The starting design is an 86-residue helical minibinder aimed at a PadR-like family transcriptional regulator from Actinomycetes.

Target sequence: MVGDAARDDRETLLLRGTLDLVVLALLRTPNHAYGVVQDLQEAGFAQTGYGSVYPLVTRLRRQGLLAQESRPSPSGPARNVLRLTPAGSAALREWEARWRHHNARIESVLERTTSGAVTERKAHV

Starting design: SSAIDELLKQLEEAKETGDYSELYETAGEGLSAADLIAALIYLVENGADEDVIDALDNIVFDKLDKDEPDEETEESLEKAFEERQQ

Modelled complex:
Amino acid sequence: MVGDAARDDRETLLLRGTLDLVVLALLRTPNHAYGVVQDLQEAGFAQTGYGSVYPLVTRLRRQGLLAQESRPSPSGPARNVLRLTPAGSAALREWEARWRHHNARIESVLERTTSGAVTERKAHV
Amino acid sequence: SSAIDELLKQLEEAKETGDYSELYETAGEGLSAADLIAALIYLVENGADEDVIDALDNIVFDKLDKDEPDEETEESLEKAFEERQQ
């Protein structure tokens, strides 16, 4: 399929940017990586699975945006909980602000071109 | 594979004894990150005990931390999971 490579590149770019933001946002509430996968799938990212999240978390940890803490368990292995670092919290705020800004511009164009507002201005201005 | 079967046996033994130290020293030898994550999916899908899932989660991240994944690795892992979900 000729479009696979082109689609993969475009989809990978979009997914990586979106997944970083969403994973950081989900981890405002500390959770283990398995829980993050479940949260993503429940939020409608059904194409996203363990193979995407585990390496992403590893990269975000190496970037200093996430920390992994072992929490004691009375009868089993330590539970590894992921949480935002201060840098992760700052990155989340910056990425969210950028996304909201871009999204507002996109929504404005979509609204004007489908609501008839642009047509009214052309007719009377 | 026999390496994945051996891993699953080690996990169950560690759960029974409550001692995961020996498991962490040797687990995942000869297995790729993809193999370990496939085992994790299997355990989750079959309702394995949370302690077993947590132990394997530790092993997966230890493997990934040592291997330093790149974009090619992420795509390969994602594709392997898609195939397994079918």

Every structure and outcome described here comes from computation, not from an assay.

The binder's helix 4 runs across the site, from the target's Pro77 and Arg79, past Tyr54, to Arg61 and Arg62. Helix 3 rests on target Tyr50 and Tyr54, and helix 2 touches the loop at Gly76 and Pro77. Helix 5 and the loop before it cover the target helix that carries Gly51, Pro55 and Thr58. Each mutant is built on the running best, initially the starting design, and compared with it.

## Mutant 1: D51E + D54Q

In the binder's helix 4, Asp51 lies against target Pro77 and Asp54 forms a salt bridge with target Arg79. Replacing both is predicted to be neutral. Glu51 stays on Pro77, while Gln54 gives up the salt bridge but packs against target Tyr34 and Arg79. New hydrogen bonds from binder Glu50 to target Tyr34 and binder Asp57 to target Asn80 may offset the lost charge pair.

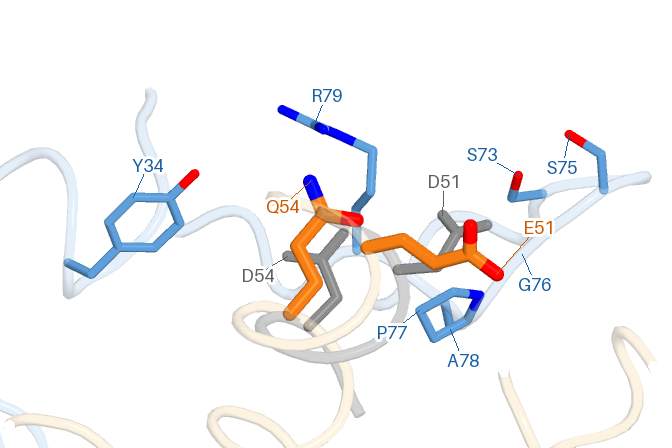
D51E and D54Q near target Tyr34, Pro77 and Arg79, with old side chains in gray, new ones in orange and target residues in blue. In every panel, a dashed line is a polar contact in that particular model; the description keeps to bonds found in a majority of the models.

## Mutant 2: D51T + L64H

Besides Asp51, which touches target Pro77, this mutant changes Leu64, a helix 4 residue nestled against target Tyr54, Pro55 and Thr58. Predicted affinity falls sharply. The complex has no reliable pose, so new contacts cannot be read. A polar histidine plausibly suits this largely nonpolar patch poorly, but neither substitution is tested alone.

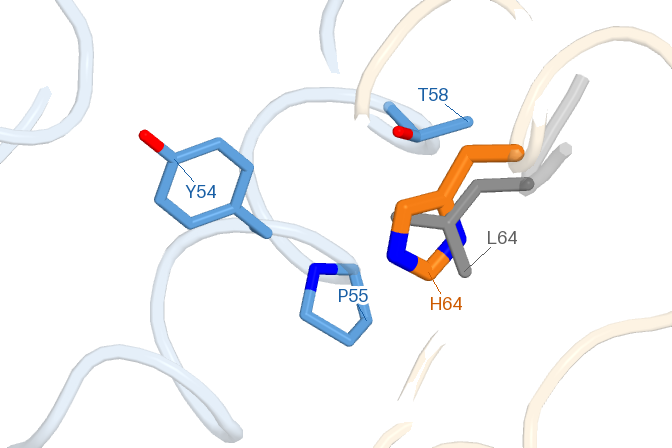
L64H with target Tyr54, Pro55 and Thr58.

## Mutant 3: V44M

Val44, in helix 3, only grazes target Tyr50. Methionine here leaves predicted binding about where it was. The longer side chain reaches both Tyr34 and Tyr50 of the target, but other contacts lapse, including binder Leu40 on Tyr50, so gains and losses may cancel.

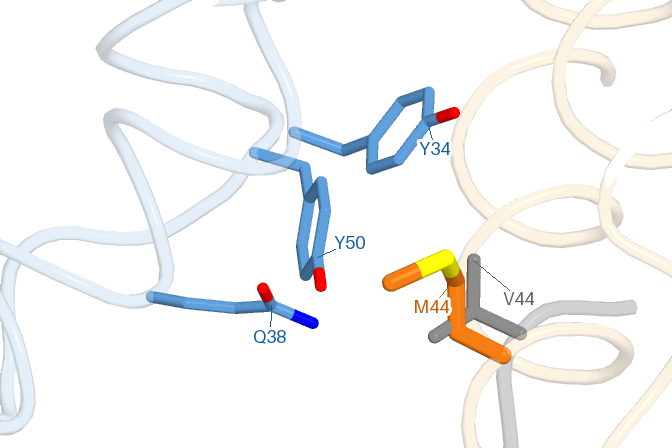
V44M beside target Tyr34, Gln38 and Tyr50.

## Mutant 4: E50A + D65E

These acids sit toward opposite ends of helix 4. Glu50 pairs with target Arg79, while Asp65 pairs with target Arg61 and makes a backbone hydrogen bond to Arg62. The computed effect is neutral. Ala50 has no lasting contact with the target, and Glu65 keeps both interactions of the aspartate. The salt bridge at 50 seems dispensable, perhaps because binder Asp54 also serves Arg79.

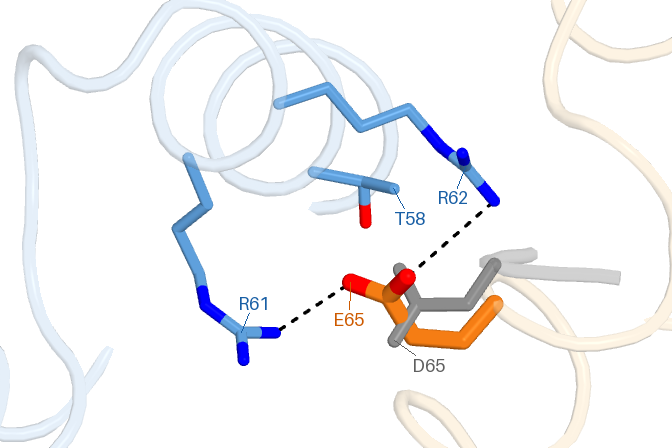
D65E with target Thr58, Arg61 and Arg62.

## Mutant 5: G30N + I37L

Gly30 is in a binder loop with no persistent target contact, and Ile37 in helix 3 leans on target Tyr50. Predicted affinity holds steady. Asn30 also stays clear of the target. Leu37 keeps Tyr50 and adds Tyr54, while binder Pro69 and Leu77 lose contact with target Pro55 and Gly51, respectively. Either branched hydrophobic residue appears to suit position 37.

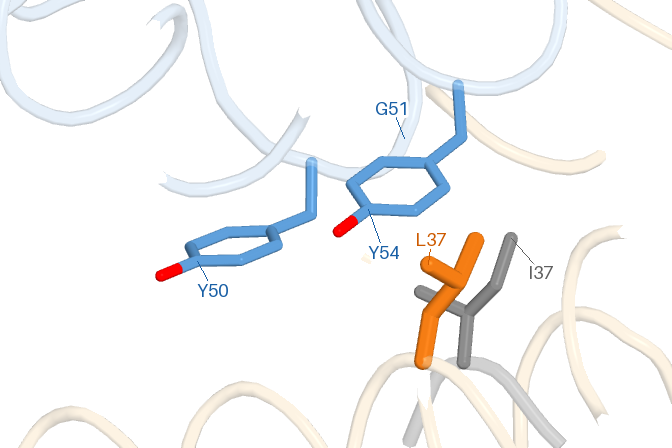
I37L against target Tyr50, Gly51 and Tyr54.

## Mutant 6: V44M + D65S

Val44 sits at the fringe of target Tyr50, and Asp65 engages target Arg61 and Arg62. This combination is computed to be unfavorable. Ser65 retains the backbone hydrogen bond to Arg62 but cannot form the salt bridge to Arg61, and Met44 now touches only target Tyr34. Since V44M alone is neutral and Glu65 is tolerated, losing the negative charge at 65 is the likely cause.

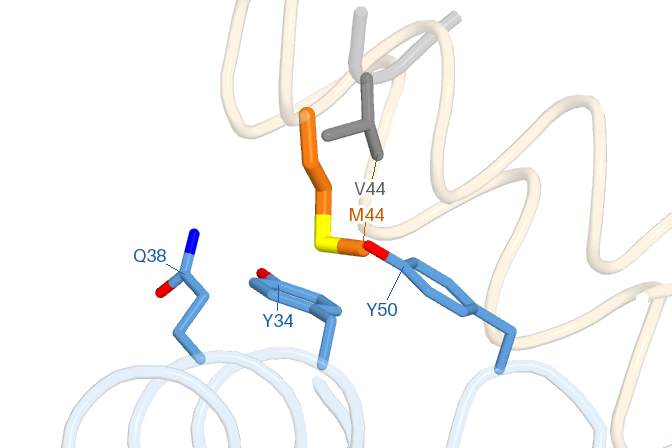
V44M with target Tyr34, Gln38 and Tyr50.

## Mutant 7: P69L

Pro69 lies in the loop between helices 4 and 5, against target Pro55 and Thr58. Leucine is predicted to boost binding, and this mutant becomes the running best. Leu69 touches the same residues, so the contacts alone do not explain the gain; a larger, more adaptable nonpolar side chain may fill the space better. Elsewhere, binder Asp57 gains a hydrogen bond to target Asn80, and binder Glu78 loses its bond to target Ser52.

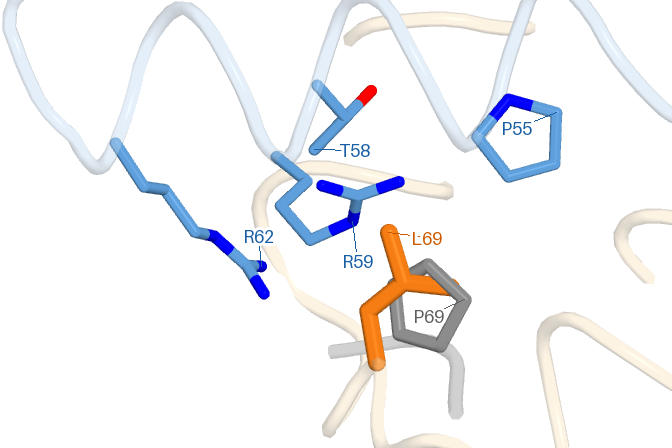
P69L near target Pro55, Thr58, Arg59 and Arg62.

## Mutant 8: Y20F

Tyr20 of helix 2 covers target Gly76 and Pro77. Removing its hydroxyl is predicted to be neutral. Phe20 makes the same contacts, which suggests that the ring does the work against this loop.

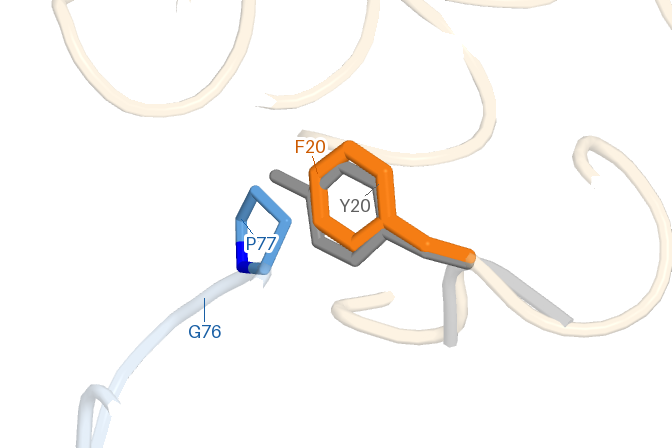
Y20F over target Gly76 and Pro77.

## Mutant 9: D51M + F61M

Asp51 touches target Pro77, and Phe61, midway along helix 4, sits among target Ala33, Tyr54 and Val57. With methionine at both positions, predicted affinity is essentially unchanged. Met51 remains on Pro77, and Met61 keeps Tyr54 and Val57 while trading Ala33 for target Arg61. A flexible hydrophobic chain can apparently stand in for the ring, and position 51 seems not to need a charge.

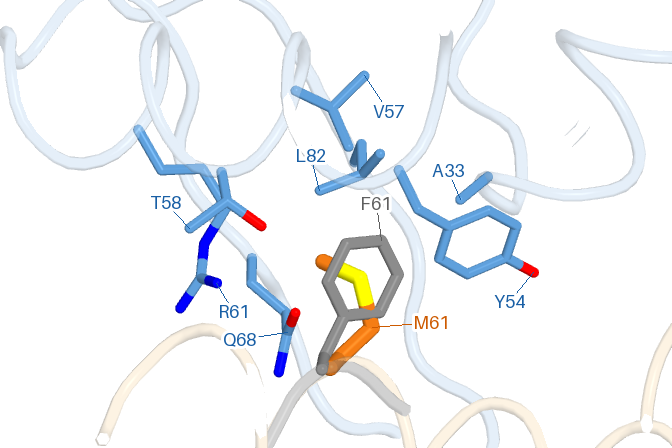
F61M among target residues including Ala33, Tyr54, Val57 and Arg61.

## Mutant 10: I37L + V44F

In the running best, Ile37 and Val44 of helix 3 both rest on target Tyr50. Changing them together is predicted to be deleterious. Leu37 contacts Tyr50 and Tyr54 as it does in mutant 5, whereas Phe44 leaves Tyr50 for target Tyr34 and Gln38. That earlier neutral result casts suspicion on the phenylalanine, which may be too bulky and rigid here, although it is not tested alone.

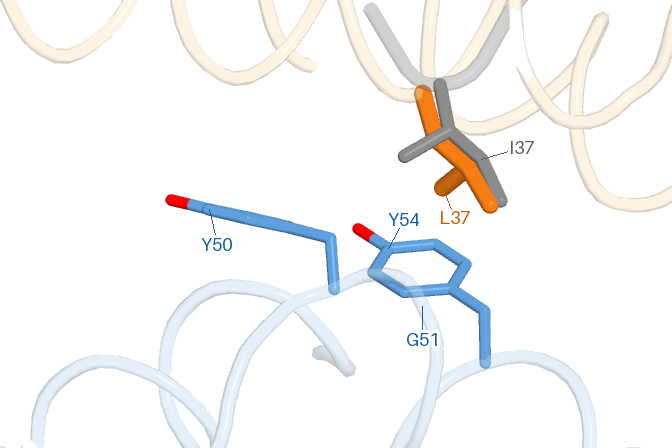
I37L beside target Tyr50, Gly51 and Tyr54.

## Mutant 11: Y20I + D54L

Tyr20 covers target Gly76 and Pro77. Asp54 pairs with target Arg79 and, in the running best, also hydrogen-bonds to target Tyr34. The two substitutions are predicted to diminish binding. Ile20 reaches only Pro77. Leu54 packs against target His32, Tyr34 and Arg79 without polar bonds, binder Asp51 takes over the salt bridge, and binder Asp57 loses Tyr34 and Asn80. Mutant 1 tolerates an uncharged Gln54, so the cost may lie in weakened hydrogen bonding, the missing ring at 20, or both.

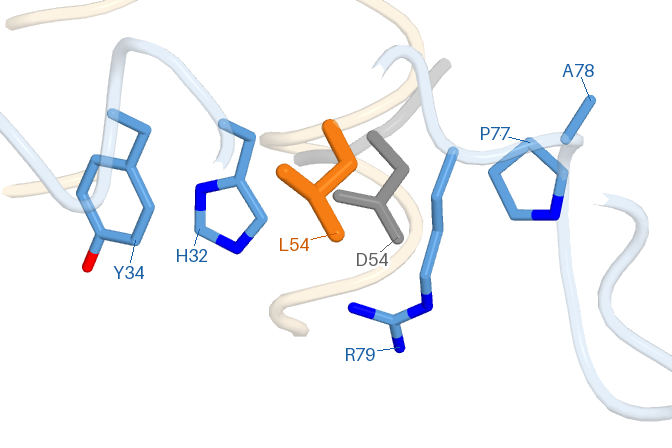
D54L with target His32, Tyr34, Pro77, Ala78 and Arg79.

## Mutant 12: E50I + E78A

Glu50 forms a salt bridge with target Arg79, while Glu78 in helix 5 now merely brushes target Thr12, Gly51 and Ser52. Predicted affinity rises, making this the running best, with P69L retained. Ile50 packs against target Tyr34. Ala78 sits on Ser52, and its backbone hydrogen-bonds to the backbone of Gly51. Isoleucine probably complements the aromatic ring, and the small alanine may let helix 5 settle closer, but their contributions cannot be separated.

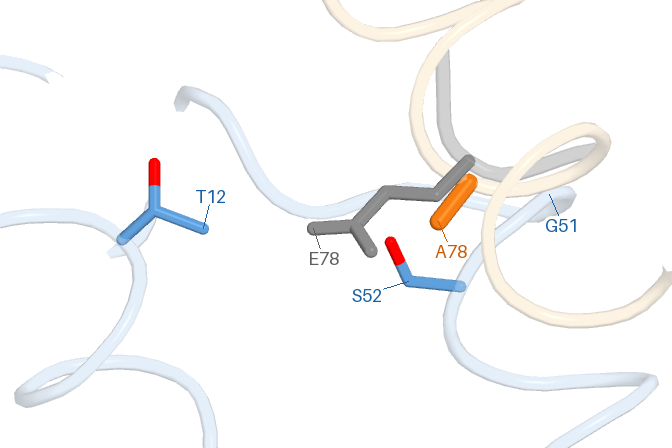
E78A next to target Thr12, Gly51 and Ser52.

## Mutant 13: V60I

Val60 in helix 4 is one of the binder residues around target Tyr54. Isoleucine is computed to make no real difference. It keeps that contact and finds no new partner, so the extra methyl group seems to fit without adding much. A distant salt bridge from binder Glu75 to target Arg16 drops out.

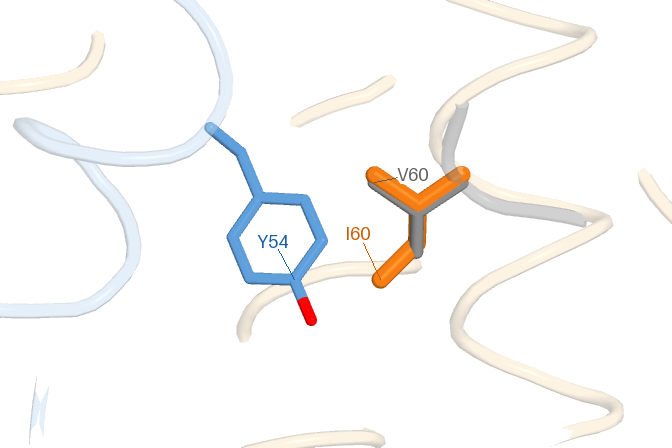
V60I against target Tyr54.

## Mutant 14: L69Y

Leu69, the loop residue introduced in mutant 7, lies on target Pro55 and Thr58. With tyrosine there, predicted affinity falls. Tyr69 leaves both partners and only skims target Arg62, and binder Glu74 no longer packs against target Arg59. The spot accepts proline and favors leucine, but it seems too tight for this large aromatic side chain.

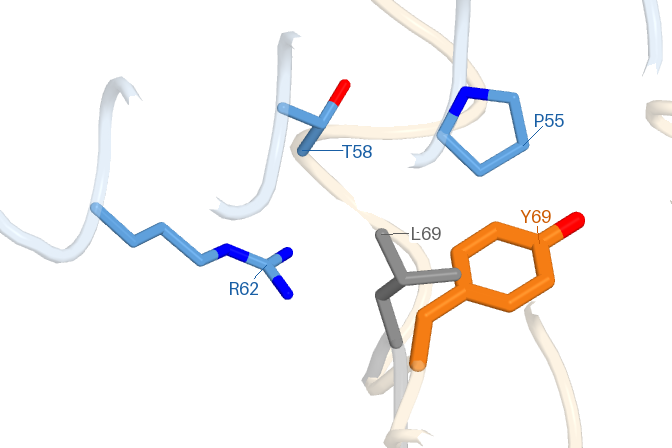
L69Y near target Pro55, Thr58 and Arg62.

## Mutant 15: N46S + F61N

Asn46 in helix 3 has no regular partner on the target, while Phe61 fills the patch formed by target Ala33, Tyr54 and Val57. The pair is computed to be strongly unfavorable. Ser46 likewise makes no steady contact. Asn61 abandons the patch and hydrogen-bonds to target Arg61 and Gln68, and binder Asp57 and Leu64 lose some of their packing. Although F61N is not isolated, the tolerance for methionine suggests that polar bonds cannot replace hydrophobic bulk at 61.

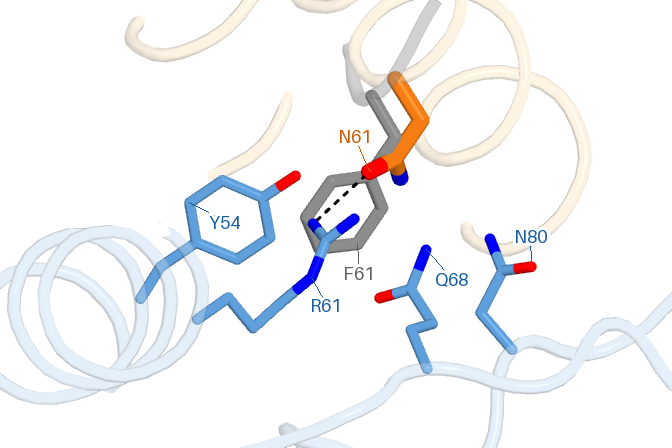
F61N with target Tyr54, Arg61, Gln68 and Asn80, the old binder laid onto the new pose.

## Mutant 16: F81H

Phe81 in helix 5 lies over target Gly51. The change to histidine is predicted to be neutral. His81 holds the same contact, so a flat ring over the glycine may be enough, even a polar one.

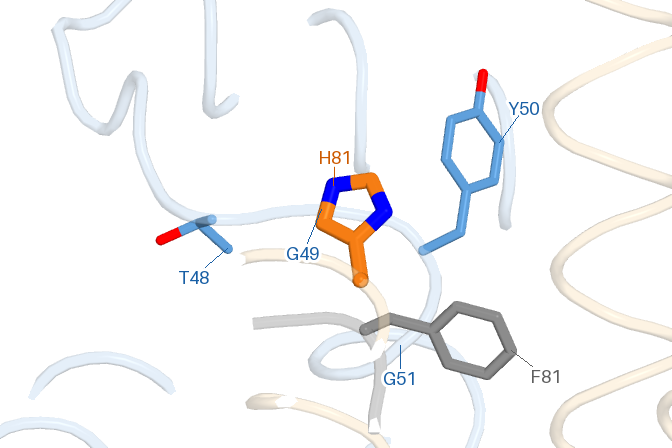
F81H near target Thr48, Gly49, Tyr50 and Gly51.

## Mutant 17: L40E

Leu40 in helix 3 touches both Tyr50 and Tyr54 of the target. Glutamate is predicted to be deleterious. Glu40 packs on and hydrogen-bonds to Tyr54, but binder Asp57 loses its own bond to that tyrosine. Positions 37, 40 and 44 all come off Tyr50, though binder Phe81 now reaches it. A charge in this nonpolar cluster probably costs more than the exchanged hydrogen bond returns.

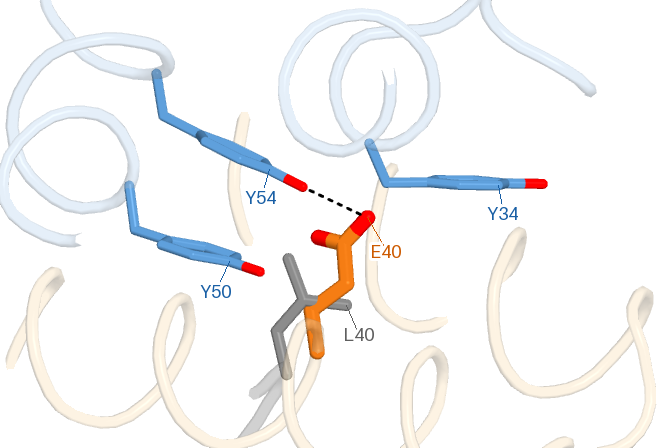
L40E with target Tyr34, Tyr50 and Tyr54.

## What the target wants

The best design overall is mutant 12, which carries E50I + P69L + E78A. It has a confidently modelled interface and higher predicted affinity than the starting design.

Final design: SSAIDELLKQLEEAKETGDYSELYETAGEGLSAADLIAALIYLVENGADIDVIDALDNIVFDKLDKDELDEETEESLAKAFEERQQ

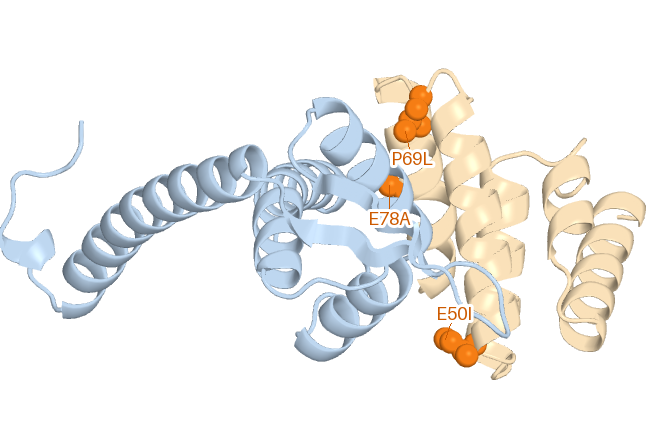
The final complex, with the target in pale blue, the binder in pale orange and the side chains that differ from the start as orange spheres.

The predictions favor a hydrophobic center around target Tyr50 and Tyr54, built from binder positions 37, 40, 41, 60, 61 and 64. Leucine is accepted at 37, isoleucine at 60 and methionine at 61. Polar or charged residues at 40, 61 and 64 are best avoided, though only 40 is tested alone. Leucine at 69 suits target Pro55 and Thr58. Isoleucine at 50, on target Tyr34, is favored together with a small alanine at 78, against target Gly51 and Ser52. Large rings appear unwelcome at 69 and probably at 44.

Around that center, the predictions favor an acid at binder position 65 for target Arg61, and probably a polar residue at 54 near target Tyr34 and Arg79. Binder Asp57 and Asn58 supply hydrogen bonds to target Tyr54, Ala78 and Asn80, but are never varied. Flat rings are the safe choice at 20 and 81, where they lie over target glycines, while 51 accepts acidic or nonpolar side chains. In these models, keeping the nonpolar patches snugly covered appears to matter more than adding polar bonds.